A nanobody against a DNA methylase adenine-specific domain-containing protein

An isoleucine on a helix of the target was the most distinctive residue of this site, with hydrophobic side chains from each of the nanobody's CDRs gathered around it. The target was a DNA methylase adenine-specific domain-containing protein, possibly just one domain of it.

Target sequence: MKRDFALIKPNAETGEHEVMTITLFDNPTEADMAARAIYGATAYAKESSQYDVQLPAIVKEGTFYNYKMKELRGEDGKLSFVRVGETPAEYIPTPAEQIAELKKRNEELEEVLDQLVLKSLGGA

Starting nanobody: QVQLQESGGGLVQAGGSLRLSCAASGSNFSDDVMGWYRQAPGKQREFVAISNGDDTIIAGSVKGRFTISRDNAKNTVYLQMNSLEPEDTAVYYCNVFYDNRFYWGQGTQVTVSA

The predicted pose of the binder on its target:
């Protein structure tokens, strides 16, 4: 099954690991090879299928961050965009993870109901 | 001005072959990475093949059926597609990575009928 991979190029001037593109690849080895073939020996791939990565984006400490951009109007009236920060890309859980979380919540709710029943029986 | 123009797409029956061409202009790209990608309706764009001159990388799903080649004298990259299957149906795009950005062609439709 093909998965989304971000191809990442470290910027030697800033030290930032810039996300250059996101593309479907068959596996991580294929994506890594493509990253290095396109962007050079320091480039690499990181699977992005479970994160809401929105370019422009970076990888920092193994985590995807989306840039926060602000529109600026220059003295000549031209619009430009500047980066004002970054926010972690949102995690997208798999269906299996969503089912496991719902089961956990059901178990917790059943515990709460059991305690309420016990409290009602004993609370007189 | 960098321009890419794909050609060679069309309708073909399963098991058939097509050869796509991508003519580039605006610079000499013999030292630049050129590649092929495809996008089927309702799906994300996926990697097919790239060439950086000496090395090629072919997507595992088409390895053995598709071959990328380039003619640097013509500033052209090719995709030879053999043993075509209906799941190969897509718009095929070529690109080049130049001046720290991708330039894309307009795409050429490949339709493989059962």
């Amino acid at each position: 099954m093909k998965r989304d991979f971000a191809l990442i190029k470290p910027n030697a001037e800033t030290g930032e690991h810039e996300v250059m593109t996101i593309t479907l690849f068959d596996n991580p080895t294929e994506a890594d090879m493509a990253a290095r073939a396109i962007y050079g020996a320091t480039a690499y791939a990181k699977e992005s299928s479970q994160y809401d990565v929105q370019l422009p984006a970076i990888v920092k400490e193994g985590t995807f961050y989306n840039y926060k951009m602000k529109e600026l109007r220059g003295e000549d009236g031209k619009l430009s965009f500047v980066r004002v920060g970054e926010t972690p890309a949102e995690y997208i859980p798999t269906p299996a993870e969503q089912i496991a979380e719902l089961k956990k919540r059901n178990e917790e709710l059943e515990e709460v109901l059991d305690q309420l029943v016990l409290k009602s029986l004993g609370g007189a | 001005q960098v321009q890419l123009q794909e050609s060679g797409g069309g309708l073909v029956q399963a098991g058939g072959s097509l050869r796509l061409s991508c003519a580039a202009s605006g610079s000499n790209f013999s030292d630049d990475v050129m590649g092929w990608y495809r996008q089927a309706p309702g799906k994300q764009r996926e990697f097919v093949a790239i060439s950086n001159g000496d090395d090629t990388i072919i997507a595992g799903s088409v390895k053995g059926r598709f071959t990328i080649s380039r003619d640097n004298a013509k500033n052209t990259v090719y995709l030879q597609m053999n043993s075509l299957e209906p799941e190969d149906t897509a718009v095929y795009y070529c690109n080049v990575f130049y001046d720290n950005r991708f330039y894309w062609g307009q795409g050429t439709q490949v339709t493989v009928s059962a």

Every structure and outcome here came from computational prediction, and none was measured at the bench. Numbering runs sequentially along each chain and follows no antibody scheme.

In the starting model, that isoleucine, target I38, met binder V33, I50, F97 and F102. The binder's framework lay along a target strand, where R45 and F47 made backbone hydrogen bonds with target L24. Binder E46 formed a salt bridge with target K2, and binder G60 and S61 hydrogen-bonded to target D26. Each round altered the reference, meaning the best nanobody so far.

Round 1. A59K, in CDR2, scored below the reference. The alanine had only grazed target D26 and E30. A lysine might seem a natural partner for these acids, but the variant could not be placed reliably, perhaps because a long side chain did not fit there.

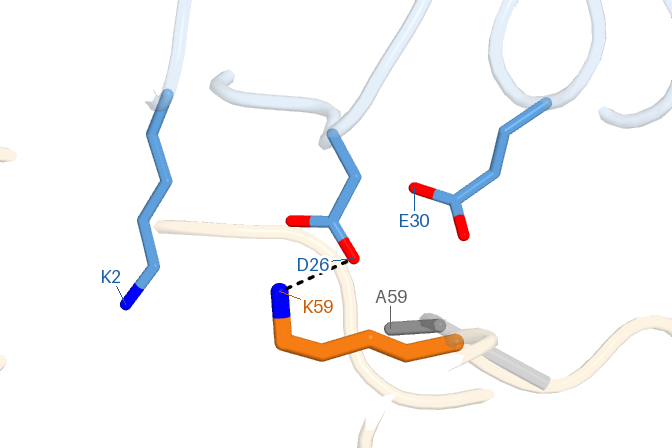
The A59K swap beside target K2, D26 and E30, with the old side chain in gray, the new one in orange and target residues in blue. Dashes in these pictures mark polar contacts in a single prediction; a bond that most other predictions lack is treated as absent in the text.

Round 2. V33I, in CDR1, sent computed binding sharply down. Valine had rested against target I38, and with isoleucine no dependable binding mode emerged. Both are branched and hydrophobic, so the likely problem was a lack of room for the extra carbon.

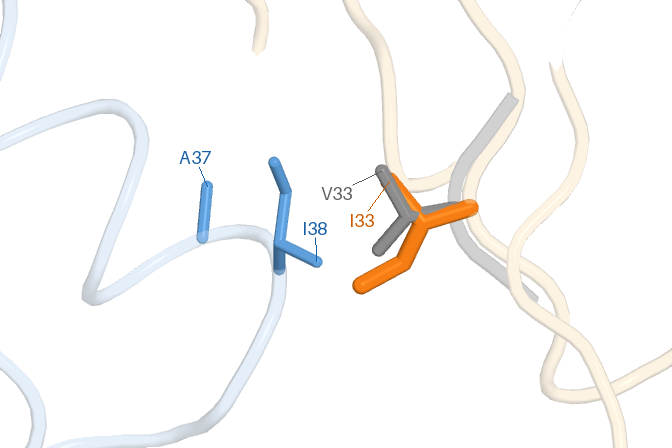
V33I near target A37 and I38, with the variant laid onto the earlier design's pose.

Round 3. D55M, in CDR2, was predicted to bind better and became the reference. Aspartate had found no lasting partner, whereas methionine lay against target A37. An alanine's methyl group offers nothing to a carboxylate, and a flexible nonpolar side chain plausibly extended the hydrophobic contact along the helix.

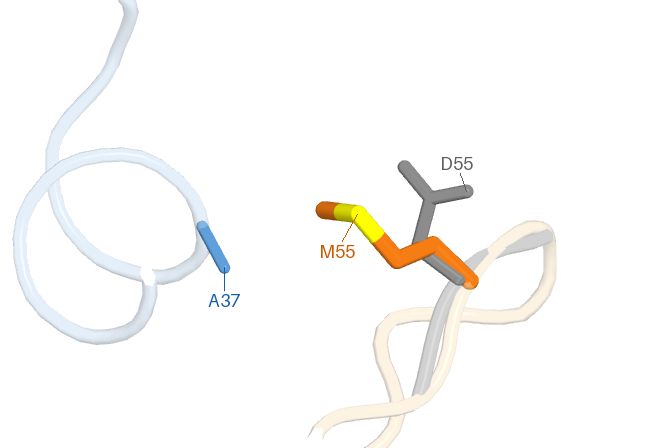
D55M beside target A37.

Round 4. M55D/Y98K left computed binding about level, and the reference kept M55 and Y98. Restoring aspartate removed the packing on target A37, while neither tyrosine nor lysine at CDR3 position 98 engaged the target consistently. The contacts did not explain why giving up the methionine cost so little here.

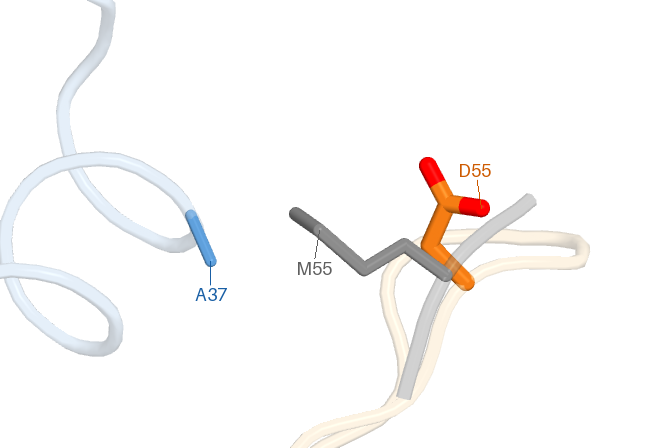
M55D beside target A37.

Round 5. F102Q, in CDR3, outperformed the reference in silico and was carried forward. Phenylalanine had leaned on target T21, I38 and Y39. Glutamine still packed against Y39 and added hydrogen bonds to that tyrosine and to the backbone of target M20, although binder N100 lost its hydrogen bond to target K9. Either the new polar contacts or the removal of a bulky ring could have accounted for the gain.

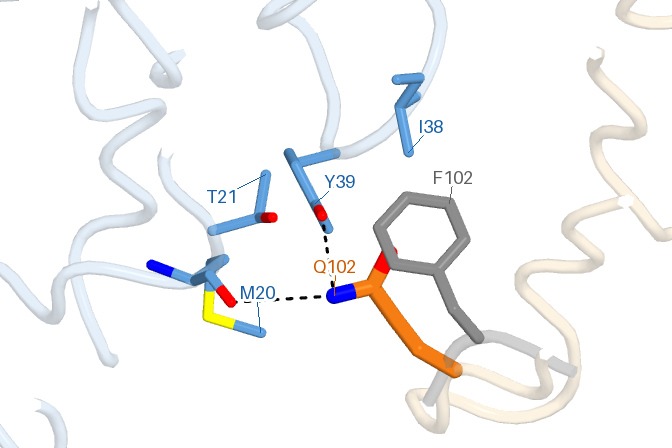
F102Q among target M20, T21, I38 and Y39.

Round 6. V33P made little difference to predicted binding and was not kept. Proline touched target I38 as valine had, and the contact with target A34 passed from binder I50 to binder F47. Taken with the isoleucine result, this suggested that position 33 suited a compact nonpolar residue.

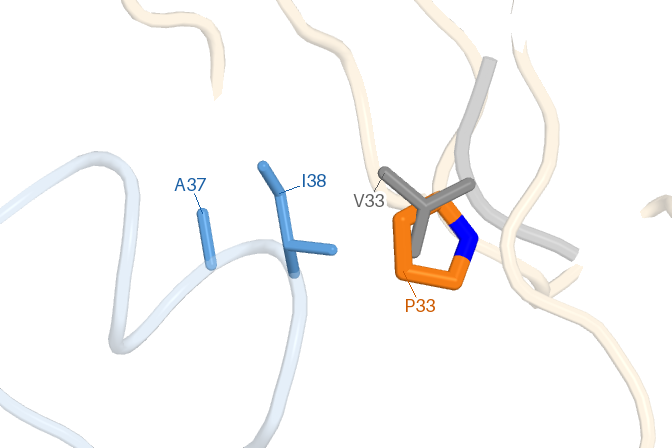
V33P near target A37 and I38.

Round 7. N100D, in CDR3, scored about even with the reference, which stayed unchanged. Asparagine had merely brushed target K9, and aspartate formed a salt bridge with it. Charge pairs near solvent often barely repay the cost of shedding their water, which may have been the case here.

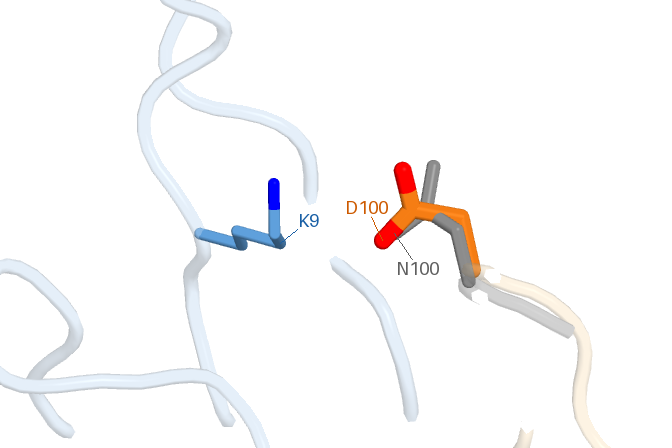
N100D beside target K9.

Round 8. F97G, in CDR3, was predicted to destabilize the complex severely. The ring had covered target I38 and Y39, and without it the nanobody had no convincing placement. Glycine probably left that hydrophobic patch bare and may also have loosened the loop.

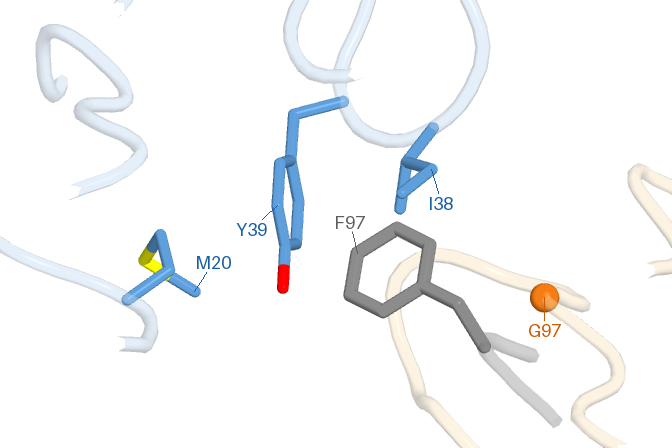
F97G near target M20, I38 and Y39.

Round 9. G53P/I57V, both in CDR2, scored far below the reference. Position 53 made no persistent contact before or after, and valine preserved the isoleucine's packing against target M33, so the contacts offered no explanation. Proline may have blocked a backbone shape open to glycine, but this round could not separate the two swaps.

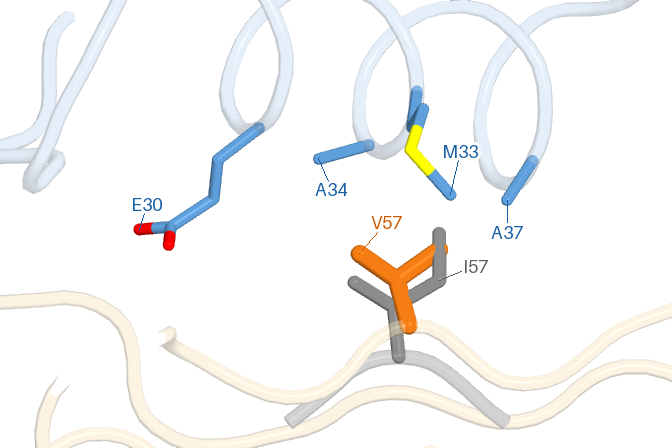
I57V among target E30, M33, A34 and A37.

Round 10. A59V underperformed in silico. Valine pressed on target E30, which alanine had only skimmed. Binder F47 lost its own packing on E30 and took over target A34 from binder I50, while the backbone of binder G60 lost its hydrogen bond to target D26. New backbone hydrogen bonds from binder R45 and F47 to target T23 did not compensate. As with lysine, added bulk seemed to disturb a close fit.

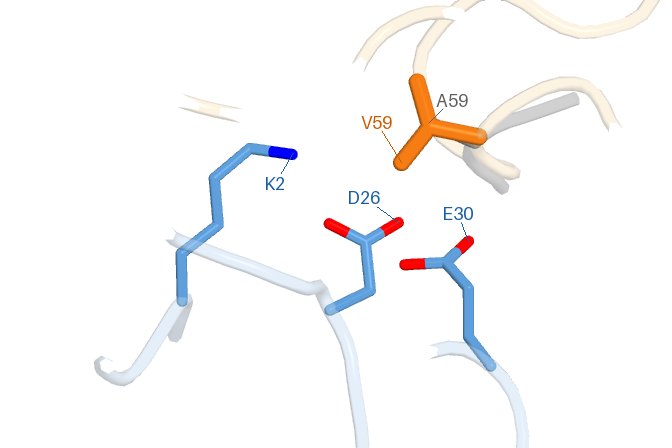
A59V beside target K2, D26 and E30.

Round 11. With I50W, in CDR2, computed binding fell steeply. Isoleucine had nestled against target A34 and I38, a helical turn apart, and the tryptophan variant gave no trustworthy complex. The indole was presumably too large for that space, however hydrophobic it was.

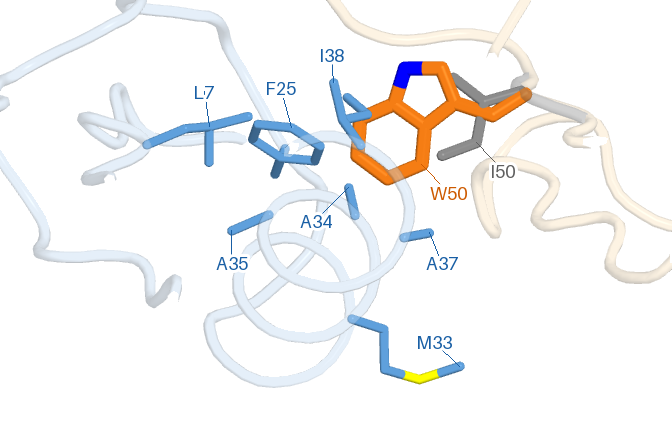
I50W laid onto the earlier design's pose, near target residues including F25, M33, A34, A37 and I38.

Round 12. N52K, in CDR2, was predicted to bind about as well as the reference and was not adopted. Asparagine had hydrogen-bonded to the backbone of target A37, a residue that lysine scarcely reached. Elsewhere, binder N100 regained its hydrogen bond to target K9 and binder Q44 lost one to target D4. These polar contacts appeared either to matter little or to offset one another.

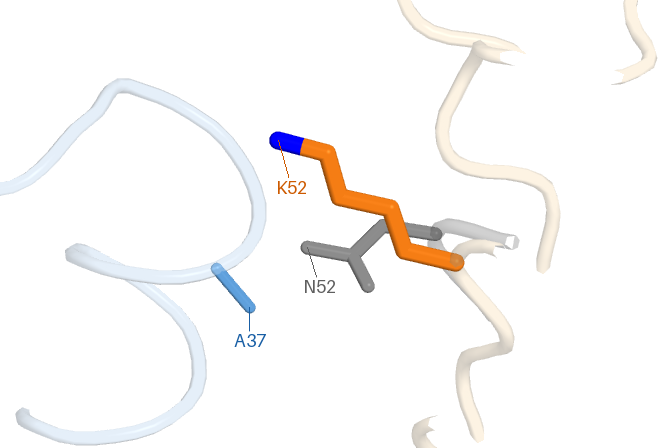
N52K beside target A37.

Round 13. I57T underperformed the reference in silico by a wide margin. Isoleucine had lain against target M33, and with threonine the binding mode became uncertain. Threonine keeps the branching but is shorter and carries a hydroxyl, probably a poor match for the greasy methionine.

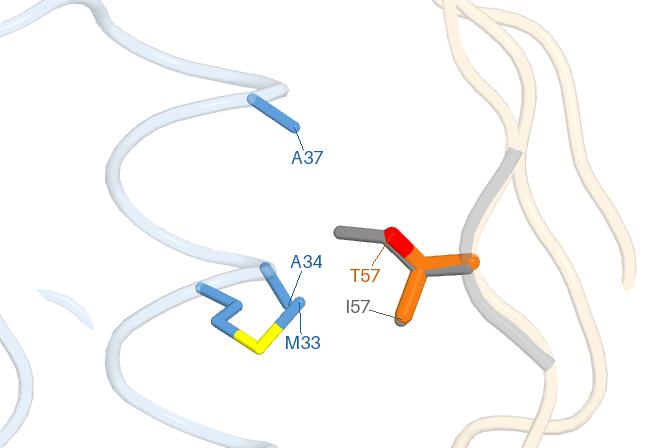
I57T near target M33, A34 and A37, with the variant laid onto the earlier design's pose.

Round 14. I57V/Q102E scored on a par with the reference and was not carried forward. Valine again held the contact with target M33. Glutamate gave up the glutamine's contacts with target M20 and Y39, while binder S61 and N100 gained hydrogen bonds to target D26 and K9, respectively. Unless the swaps masked each other, valine was acceptable at 57 and the hydrogen bonds at 102 were dispensable. That made G53P the likelier cause of the drop in round 9.

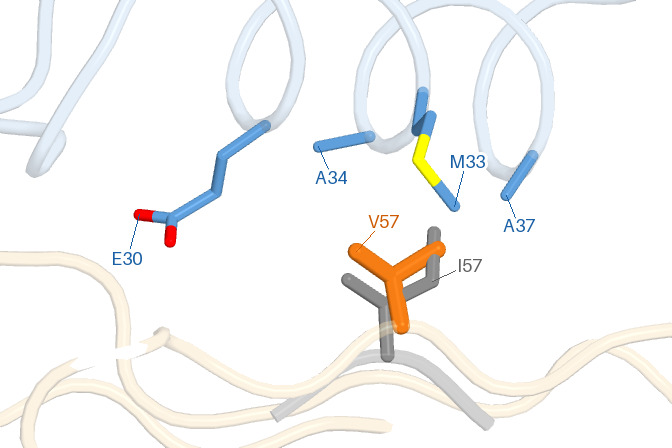
I57V shown with target E30, M33, A34 and A37.

Round 15. F97R/Q102N was predicted to bind far worse. Binder F97 had packed against target I38 and Y39, and Q102 had hydrogen-bonded to target M20 and Y39, but the variant could not be positioned with any certainty. A charge on the hydrophobic patch was the natural suspect, given F97G, although the shorter amide at 102 may have contributed.

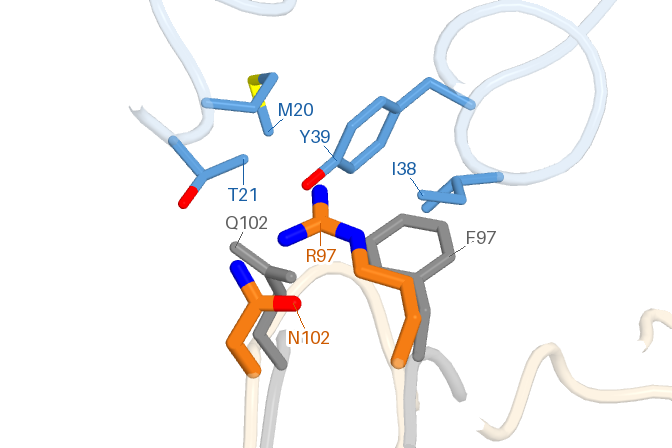
F97R/Q102N near target M20, T21, I38 and Y39.

Round 16. N100D/Q102L raised computed binding and became the reference. Aspartate only grazed target K9 and M20, without the earlier salt bridge. Leucine traded the glutamine's hydrogen bonds for light contact with target M20, T21 and Y39, and binder Q44 lost its hydrogen bond to target D4. Since N100D alone had been neutral on the same reference, the gain pointed to leucine, by itself or together with the aspartate. These sparse contacts did not explain it.

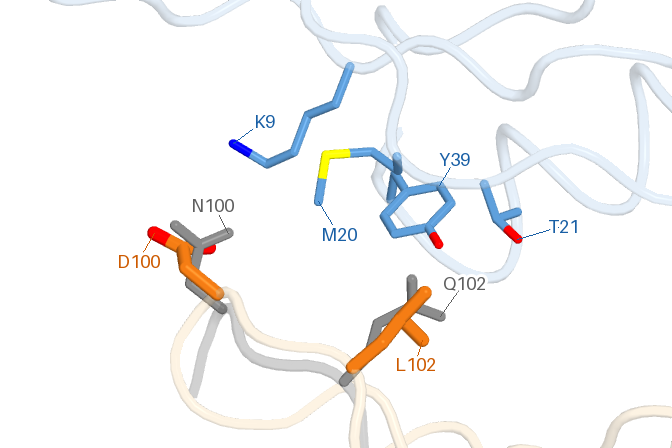
N100D/Q102L near target K9, M20, T21 and Y39.

That last reference was the best design overall. It differed from the start by D55M/N100D/F102L, had a confidently modelled interface and was predicted to bind far better than the starting nanobody.

Final nanobody: QVQLQESGGGLVQAGGSLRLSCAASGSNFSDDVMGWYRQAPGKQREFVAISNGDMTIIAGSVKGRFTISRDNAKNTVYLQMNSLEPEDTAVYYCNVFYDDRLYWGQGTQVTVSA

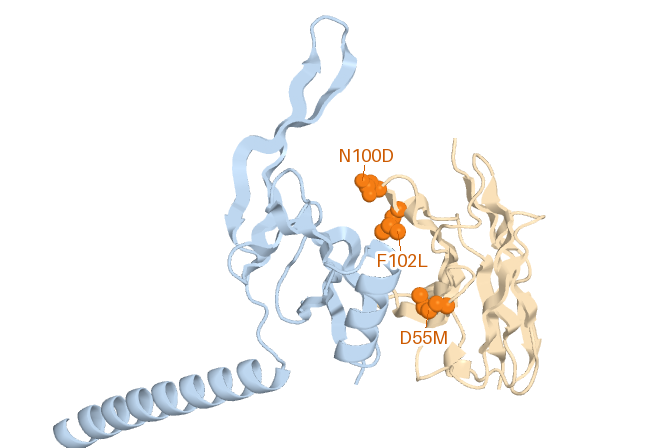
The whole final complex, with the target in pale blue, the binder in pale orange and the side chains changed by D55M/N100D/F102L as orange spheres.

The predictions favored a closely fitted hydrophobic surface over the target helix. On the binder, that meant phenylalanine at 97 against target I38 and Y39, isoleucine at 50 against A34 and I38, and a compact valine or proline at 33 against I38. Isoleucine, or probably valine, suited position 57 against target M33, and methionine at 55 reached target A37. The framework completed the interface, with R45 and F47 bonded to the backbone of target L24, E46 paired with target K2, and G60 and S61 bonded to target D26, though these binder residues were never varied.

At binder position 102, the predictions preferred glutamine to phenylalanine, and leucine alongside D100 most of all, while a salt bridge from position 100 brought no clear gain. They argued against adding bulk at 33, 50 or 59, putting a polar side chain at 57, removing the ring at 97 and, less certainly, placing proline at 53.